Q: What is the starting design, and how does it sit?

A: It is a nanobody against a GIY-YIG nuclease family protein from Burkholderiales. Structures and outcomes alike are computed, with each effect drawn from comparing modelled interfaces rather than from measurement.

Q: The target sequence is MATSPVLPSGAAAQRRALIRHYKDNPPPMGVYAVRCDAAQLVCVQSSMNLPGAFNRDQFQLRMGGHPDRPLQQAWHTYGEAALRFEVLDTLKRRADATDADYRSELAALRALWHEELAP

The starting binder, numbered sequentially, is QVQLQESGGGLVQAGGSLRLSCAASGSTLSIYIVGWYRQAPGKEREQVAGINIDGSTMYADSVKGRFTISRDNDTVYLQMNSLKPEDTAVYYCAAYKPIGLGSSGDNSYWGQGTQVTVSS

Predicted structure:
Amino acid sequence: MATSPVLPSGAAAQRRALIRHYKDNPPPMGVYAVRCDAAQLVCVQSSMNLPGAFNRDQFQLRMGGHPDRPLQQAWHTYGEAALRFEVLDTLKRRADATDADYRSELAALRALWHEELAP
Amino acid sequence: QVQLQESGGGLVQAGGSLRLSCAASGSTLSIYIVGWYRQAPGKEREQVAGINIDGSTMYADSVKGRFTISRDNDTVYLQMNSLKPEDTAVYYCAAYKPIGLGSSGDNSYWGQGTQVTVSS
């Protein structure tokens, strides 16, 4: 798992340092689940940036704008502590693959996990 | 751990503007998700605006076009323009740790709130 960089002061310097860090240490990609056992919900998604995806989902849920409406309702009803984020599978980077290749592979992998976790 | 302090609230005429600030004592907000929430008497606390660590923002429909959330180094602001009496509430700042692959447990911090009162 890639760690968050130690950011220098100033917004522009922080952005430049973050870009350099990800260039040298690309974030893990894969398939993950957001679960709420109390609501019997499992939301399966894929991402080329797993830490970023977890953060985006959390941001959307906290602001009331998550696109998975049952998940958003579960967050409202049961609270943040009732939701769990779990990495289901990872996809390793290869020198000869493009972003489009990865997105295609991730979509297929997500579909397999979605079917596996379906009730 | 992180303690948040809101400031900038007060009494303002309808149509006026206020700028709220949120700062953390002994820490920086630049690595947190930050949200502004408000609660009017007898109502549930509602989200108002949020800013993610990548700078993306979200707004409640009731404030879009009138409120702007921004971040300047370690301080998060809420610029509130064209204020209406229905914006009257206690406004809270909340900061959330990113839920990265290794994060767990309590990841939120809340301020004590600042009163905003919009008179007719």

Which parts meet?

A: Binder Ile33, Asn52 and Met58 surround Phe59 on a target helix. Framework Tyr37 and Gln47 meet target Met63, while CDR3 reaches target Arg62, Phe54 and Phe85.

Q: Binder Ile33 in CDR1 touches target Asn55 and Phe59, and Tyr96 in CDR3 touches target Arg62. What happens with p.Ile33Leu/p.Tyr96Asp?

A: Binding probably deteriorates sharply. No reliable pose emerges. Aspartate could pair with arginine, but may not replace a ring's packing.

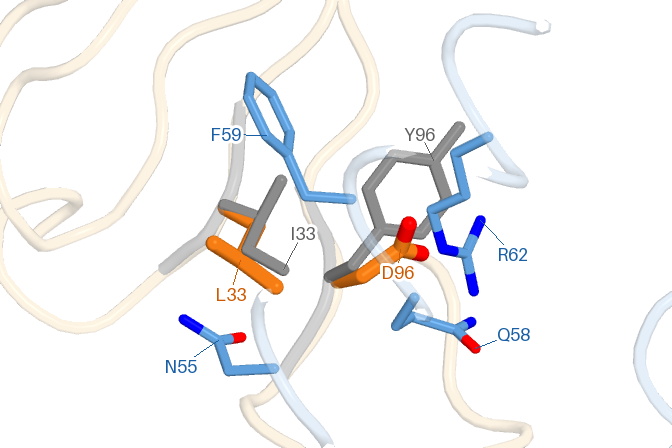
p.Ile33Leu/p.Tyr96Asp overlaid near target Phe59 and Arg62, with old side chains gray, new ones orange and target residues blue. The close-ups each come from a single predicted structure, whose polar contacts are dashed; the description keeps to bonds found in a majority of the models.

Q: Binder Ile31 in CDR1 has no steady contact, and Ile53 in CDR2 touches target Asn55. Does p.Ile31Met/p.Ile53Met bind more tightly than the running best?

A: Yes, in the prediction, and it becomes the running best. Met31 makes no lasting contact and Met53 only grazes target Asn55, so contacts don't explain the gain.

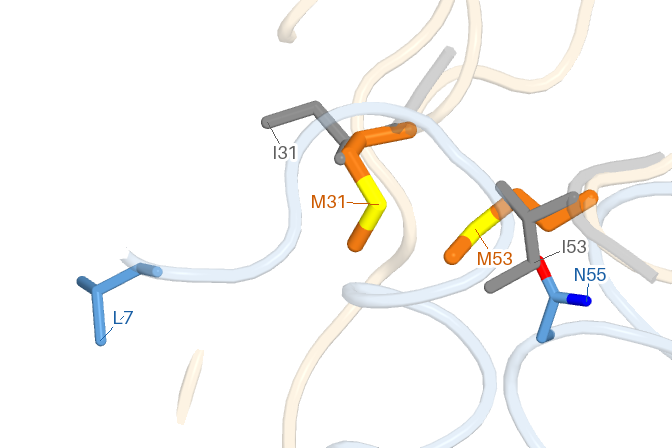
p.Ile31Met/p.Ile53Met with target Leu7 and Asn55.

Q: Binder Ser56 in CDR2 brushes target Phe59. Ile99 in CDR3 touches target Gln58 and Phe85, its backbone hydrogen-bonding to Gln58. Is binding lost with p.Ser56Gly/p.Ile99Phe?

A: Yes, predicted binding declines steeply. The placement is uncertain; the ring may crowd isoleucine's niche, or glycine may loosen CDR2.

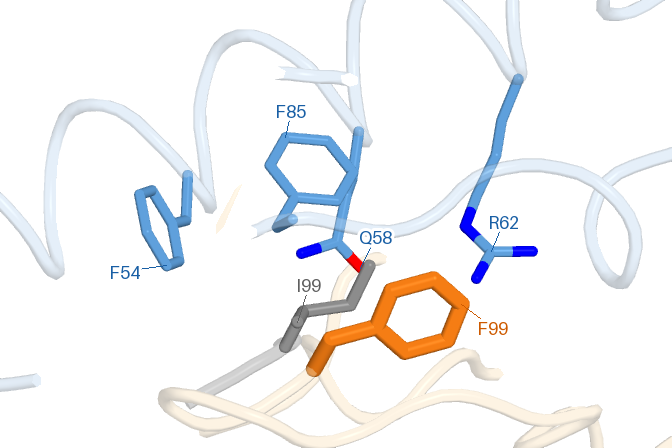
p.Ile99Phe with target Phe54, Gln58 and Phe85.

Q: Binder Asn52 in CDR2 hydrogen-bonds to target Asn55 and touches Phe59, while Tyr96 meets target Arg62. Does p.Asn52Gly/p.Tyr96His do anything?

A: Yes, it weakens predicted binding. His96 keeps the Arg62 contact and adds a hydrogen bond, but Gly52 loses the Asn55 bond and scarcely reaches Phe59, perhaps the greater cost.

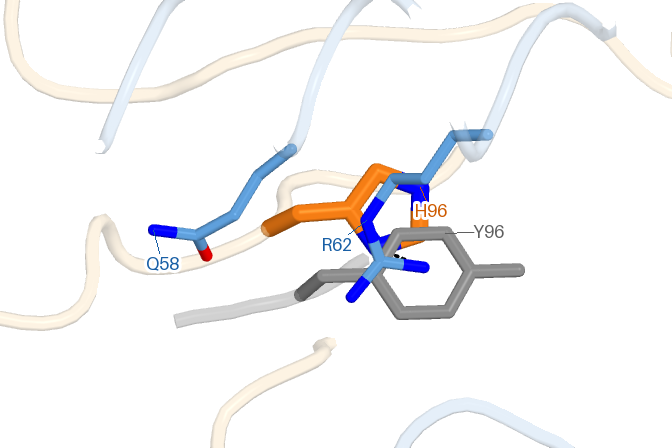
p.Tyr96His with target Gln58 and Arg62.

Q: Binder Ile33 and Asn52 both contact target Asn55 and Phe59, and Ile33 also reaches Gln58. Is binding gained or reduced with p.Ile33Gly/p.Asn52Glu?

A: Greatly reduced, the model suggests, with no dependable pose. Removing a hydrophobic side chain and adding a charge may leave Phe59 poorly covered.

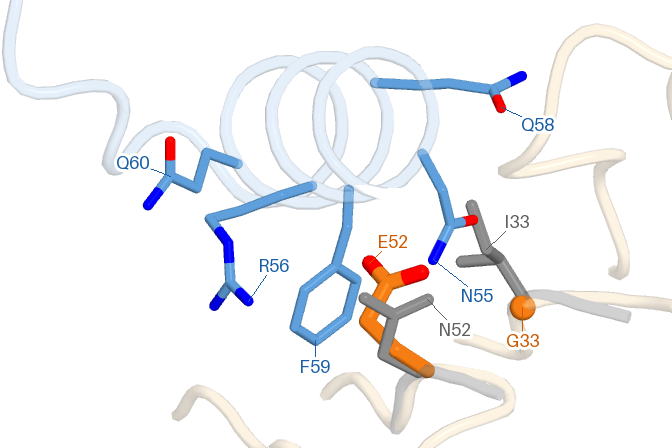
p.Ile33Gly/p.Asn52Glu overlaid near target Asn55 and Phe59.

Q: Binder Ser56 skims target Phe59, and Tyr96 rests against target Arg62. Does p.Ser56Arg/p.Tyr96Asp bind more tightly?

A: No, it is expected to bind far less tightly and has no clear placement. Both Asp96 variants fare badly, hinting that opposite charge is not enough beside Arg62.

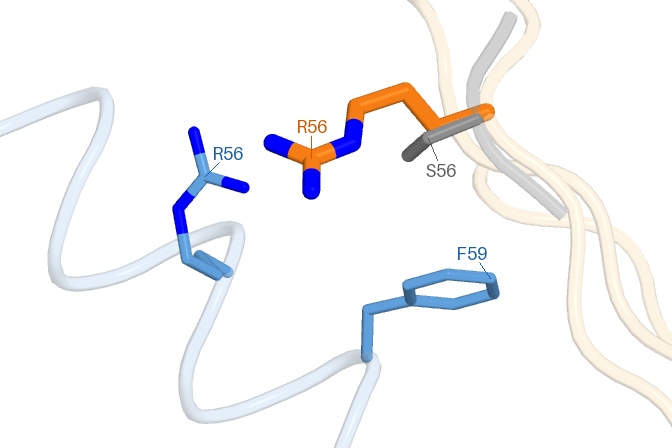
p.Ser56Arg overlaid near target Arg56 and Phe59.

Q: Binder Asp54 in CDR2 has no stable contact, and Tyr96 touches target Arg62. What happens with p.Asp54Ser/p.Tyr96Phe?

A: Binding probably deteriorates greatly. No trustworthy pose remains, and the old contacts don't reveal which substitution is responsible.

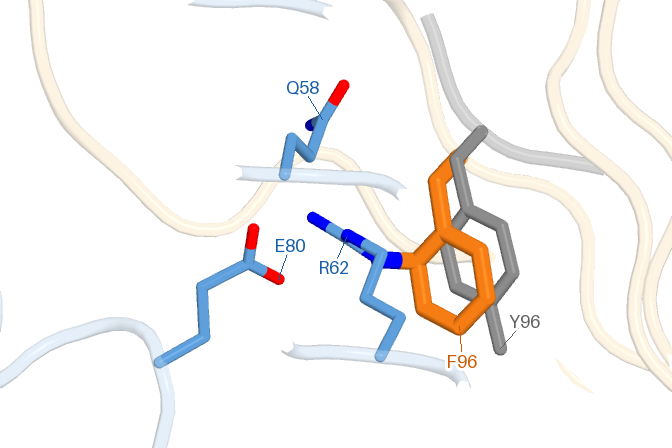
p.Tyr96Phe with target Gln58, Arg62 and Glu80.

Q: Binder Tyr96 meets target Arg62, while Ser104 in CDR3 has no steady partner. Does p.Tyr96Phe/p.Ser104Leu bind more tightly than the running best?

A: Yes, as modelled, and both substitutions are carried forward. Phe96 keeps the Arg62 contact. Leu104 nestles among target Gln58, Trp75, Glu80, Leu83 and Phe85. Backbone hydrogen bonds now join Leu104 to target Leu83 and binder Gly102 to target Phe85, although binder Leu101 leaves target Leu50 and Pro51.

Leucine plausibly fills a partly hydrophobic pocket and anchors CDR3 along the target's strand. Phe96 is evidently tolerated here, which casts suspicion on Ser54 in the previous variant.

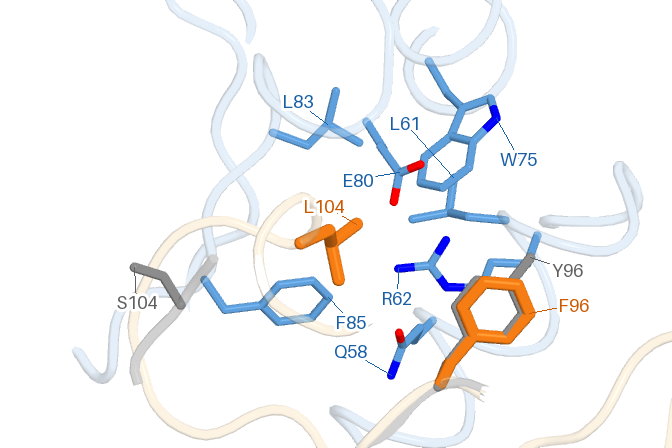
p.Tyr96Phe/p.Ser104Leu, old binder overlaid, with target Arg62, Trp75, Leu83 and Phe85.

Q: Binder Thr57 in CDR2 grazes target Phe59, and Gly102 pairs with target Phe85's backbone. Is binding lost with p.Thr57Tyr/p.Gly102Glu?

A: Yes, predicted binding falls heavily. Tyr57 still only grazes Phe59, while the pose shifts, Glu102 loses the pairing, and Leu104 leaves target Gln58, Trp75 and Glu80. The pairing may need glycine's small size or flexibility.

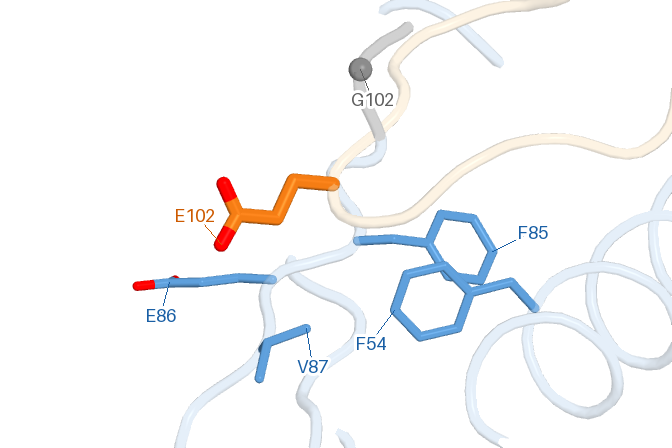
p.Gly102Glu, old binder overlaid, with target Phe85, Glu86 and Val87.

Q: Binder Gly50 in CDR2 lightly touches target Phe59 and Met63, and Gly102 bonds to target Phe85. Does p.Gly50Tyr/p.Gly102Trp do anything?

A: Yes, it greatly weakens predicted binding. No convincing pose appears, perhaps because neither glycine site has room for a ring.

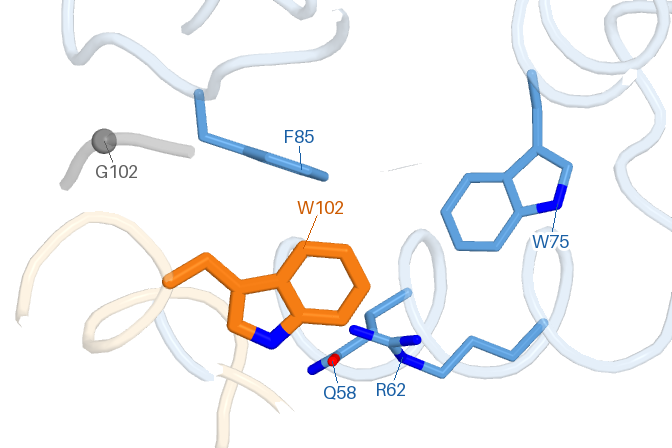
p.Gly102Trp overlaid near target Trp75 and Phe85.

Q: Binder Gly50 brushes target Phe59 and Met63, and Asn52 lies against Phe59. Is binding gained or reduced with p.Gly50Phe/p.Asn52Ser?

A: Much reduced in the prediction, with the placement unresolved. A ring at 50 may again obstruct the target helix, though serine could contribute.

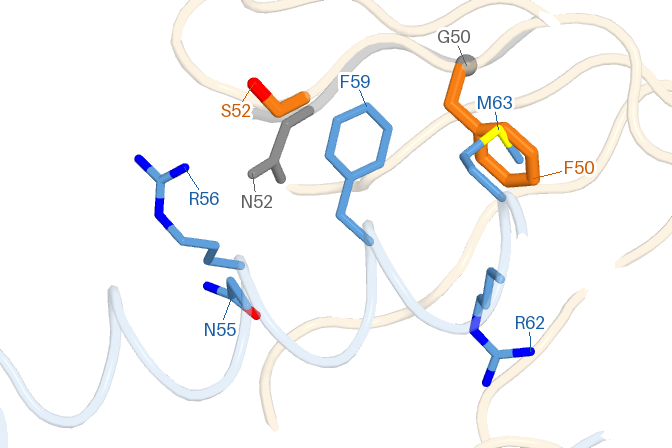
p.Gly50Phe/p.Asn52Ser overlaid near target Phe59 and Met63.

Q: Binder Ile33 touches target Gln58 and Phe59, and Asn52 also meets Phe59. Does p.Ile33Met/p.Asn52Thr bind more tightly?

A: No, it is predicted to bind far less tightly and finds no reliable pose. The fit around Phe59 may depend on exact side-chain shape.

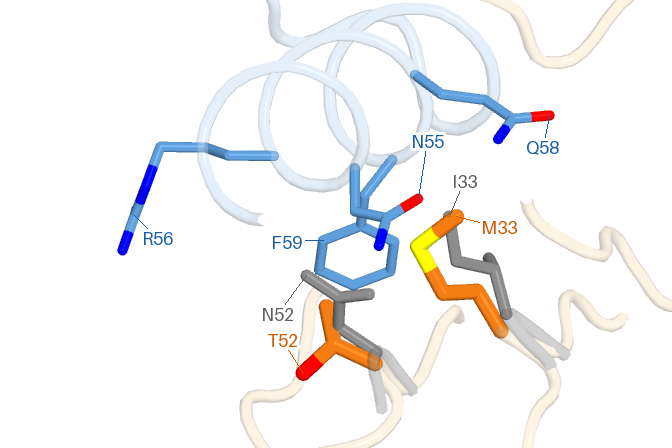
p.Ile33Met/p.Asn52Thr overlaid near target Gln58 and Phe59.

Q: Binder Ser56 skims target Phe59, and Phe96 touches target Arg62. What happens with p.Ser56Arg/p.Phe96Tyr?

A: Binding probably deteriorates sharply. Tyr96 retains the contact, but the pose moves and Leu104 loses target Glu80. The new arginine brushes the target's Phe59 and Arg56, so charge repulsion may contribute.

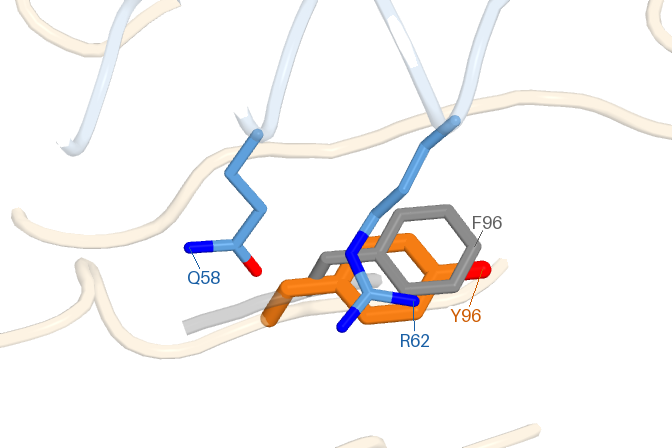
p.Phe96Tyr with target Gln58 and Arg62.

Q: Binder Phe96 touches target Arg62, and neighboring Lys97 hydrogen-bonds through its backbone to target Gln58. Does p.Phe96Tyr/p.Lys97Arg bind more tightly than the running best?

A: No, predicted binding is far weaker. Both contacts persist, so they don't explain the drop. Both returns to tyrosine fare badly, suggesting its hydroxyl may not suit the Leu104 design, but neither isolates it.

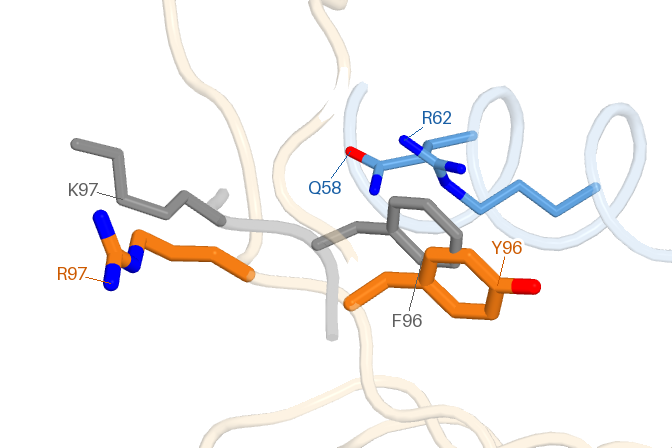
p.Phe96Tyr/p.Lys97Arg with target Gln58 and Arg62.

Q: Binder Phe96 meets target Arg62, and Leu104 occupies the pocket by target Trp75 and Phe85. Is binding lost with p.Phe96Leu/p.Leu104Thr?

A: Yes, modelled binding declines greatly. Leu96 still touches Arg62, but Thr104 contacts only target Arg84, and both backbone bonds to the strand vanish. Binder Tyr37 loses its packing against target Met63, while Leu101 regains target Leu50. Threonine is probably too short and polar for the pocket.

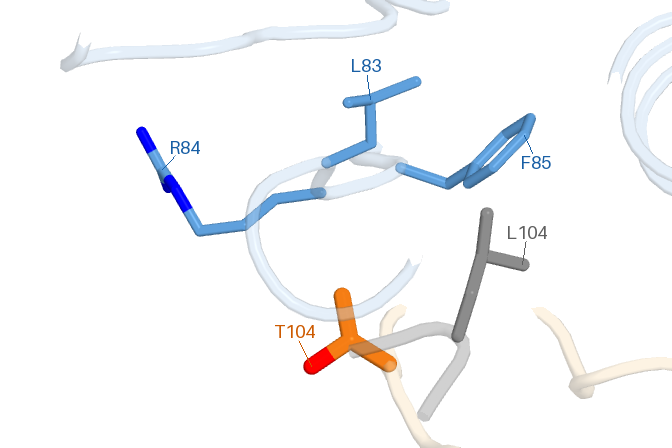
p.Leu104Thr, old binder overlaid, with target Leu83, Arg84 and Phe85.

Q: Binder Phe96 touches target Arg62, and Ile99 touches target Phe54, Gln58 and Phe85. Does p.Phe96Met/p.Ile99Met do anything?

A: Yes, it severely weakens predicted binding, leaving the pose uncertain. Flexible methionines may brace CDR3 less well than a ring and a branched chain.

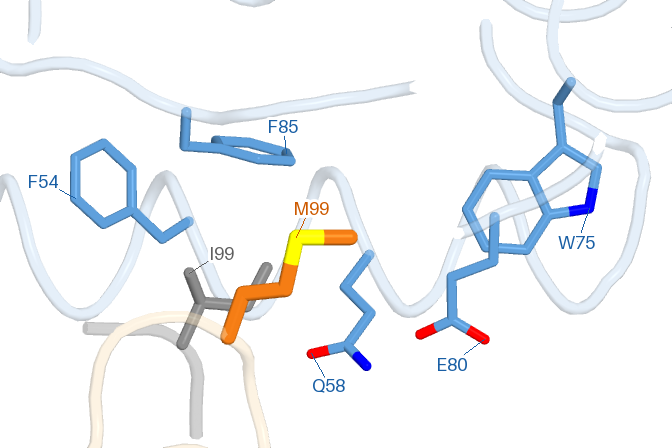
p.Ile99Met with target Phe54, Gln58 and Phe85.

Q: Binder Thr57 grazes target Phe59, and Pro98 in CDR3 grazes target Asn55 and Gln58. Is binding gained or reduced with p.Thr57Leu/p.Pro98Val?

A: Gained, by prediction, and both are kept. Leu57 remains at the edge of Phe59, while Val98 settles against target Phe54 and Asn55. That added packing may explain the gain, though valine is not tested alone.

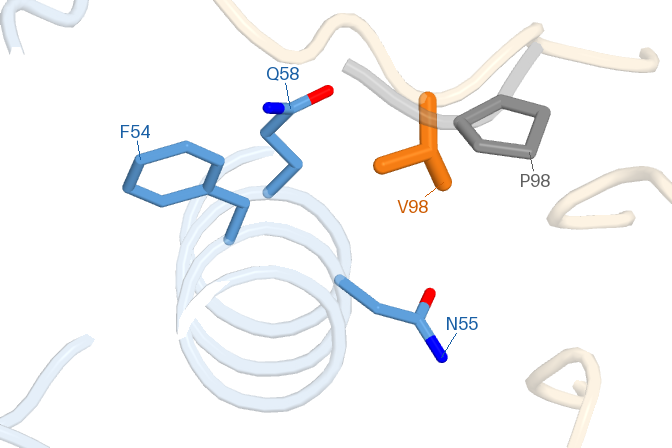
p.Pro98Val with target Phe54, Asn55 and Gln58.

Q: Which design is best overall?

A: That last variant, predicted to bind far better than the start, with a confidently modelled interface. It carries p.Ile31Met/p.Ile53Met/p.Thr57Leu/p.Tyr96Phe/p.Pro98Val/p.Ser104Leu.

Its sequence is QVQLQESGGGLVQAGGSLRLSCAASGSTLSMYIVGWYRQAPGKEREQVAGINMDGSLMYADSVKGRFTISRDNDTVYLQMNSLKPEDTAVYYCAAFKVIGLGSLGDNSYWGQGTQVTVSS

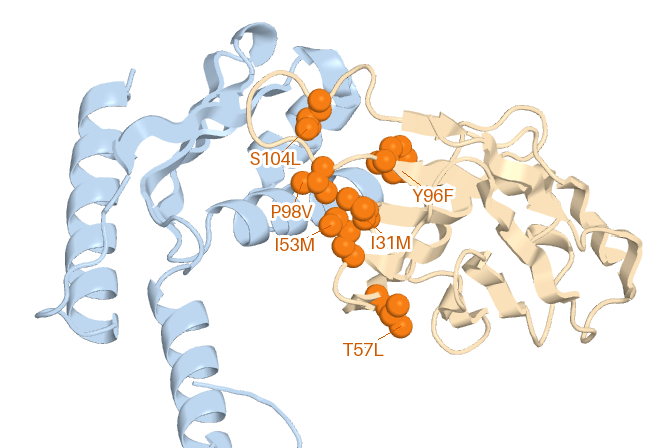
The final complex, with the target pale blue, the binder pale orange and changed side chains as orange spheres.

Q: What does this target want from a binder?

A: The predictions favor close packing around target Phe59 by binder Ile33, Asn52 and Met58, with Asn52 hydrogen-bonding to target Asn55 and framework Tyr37 and Gln47 bonding to the backbone of target Arg62 and Met63. In CDR3 they favor phenylalanine at 96 against target Arg62, branched hydrophobic residues at 98 and 99, and leucine at 104 beside target Trp75, with Gly102 and Leu104 pairing along the target's strand.

They disfavor bulk at binder glycines 50 and 102, aspartate at 96, arginine at 56, a small polar residue at 104, and replacing Ile33, Asn52 or Ile99. Because every variant pairs two substitutions, each single-position preference remains an inference.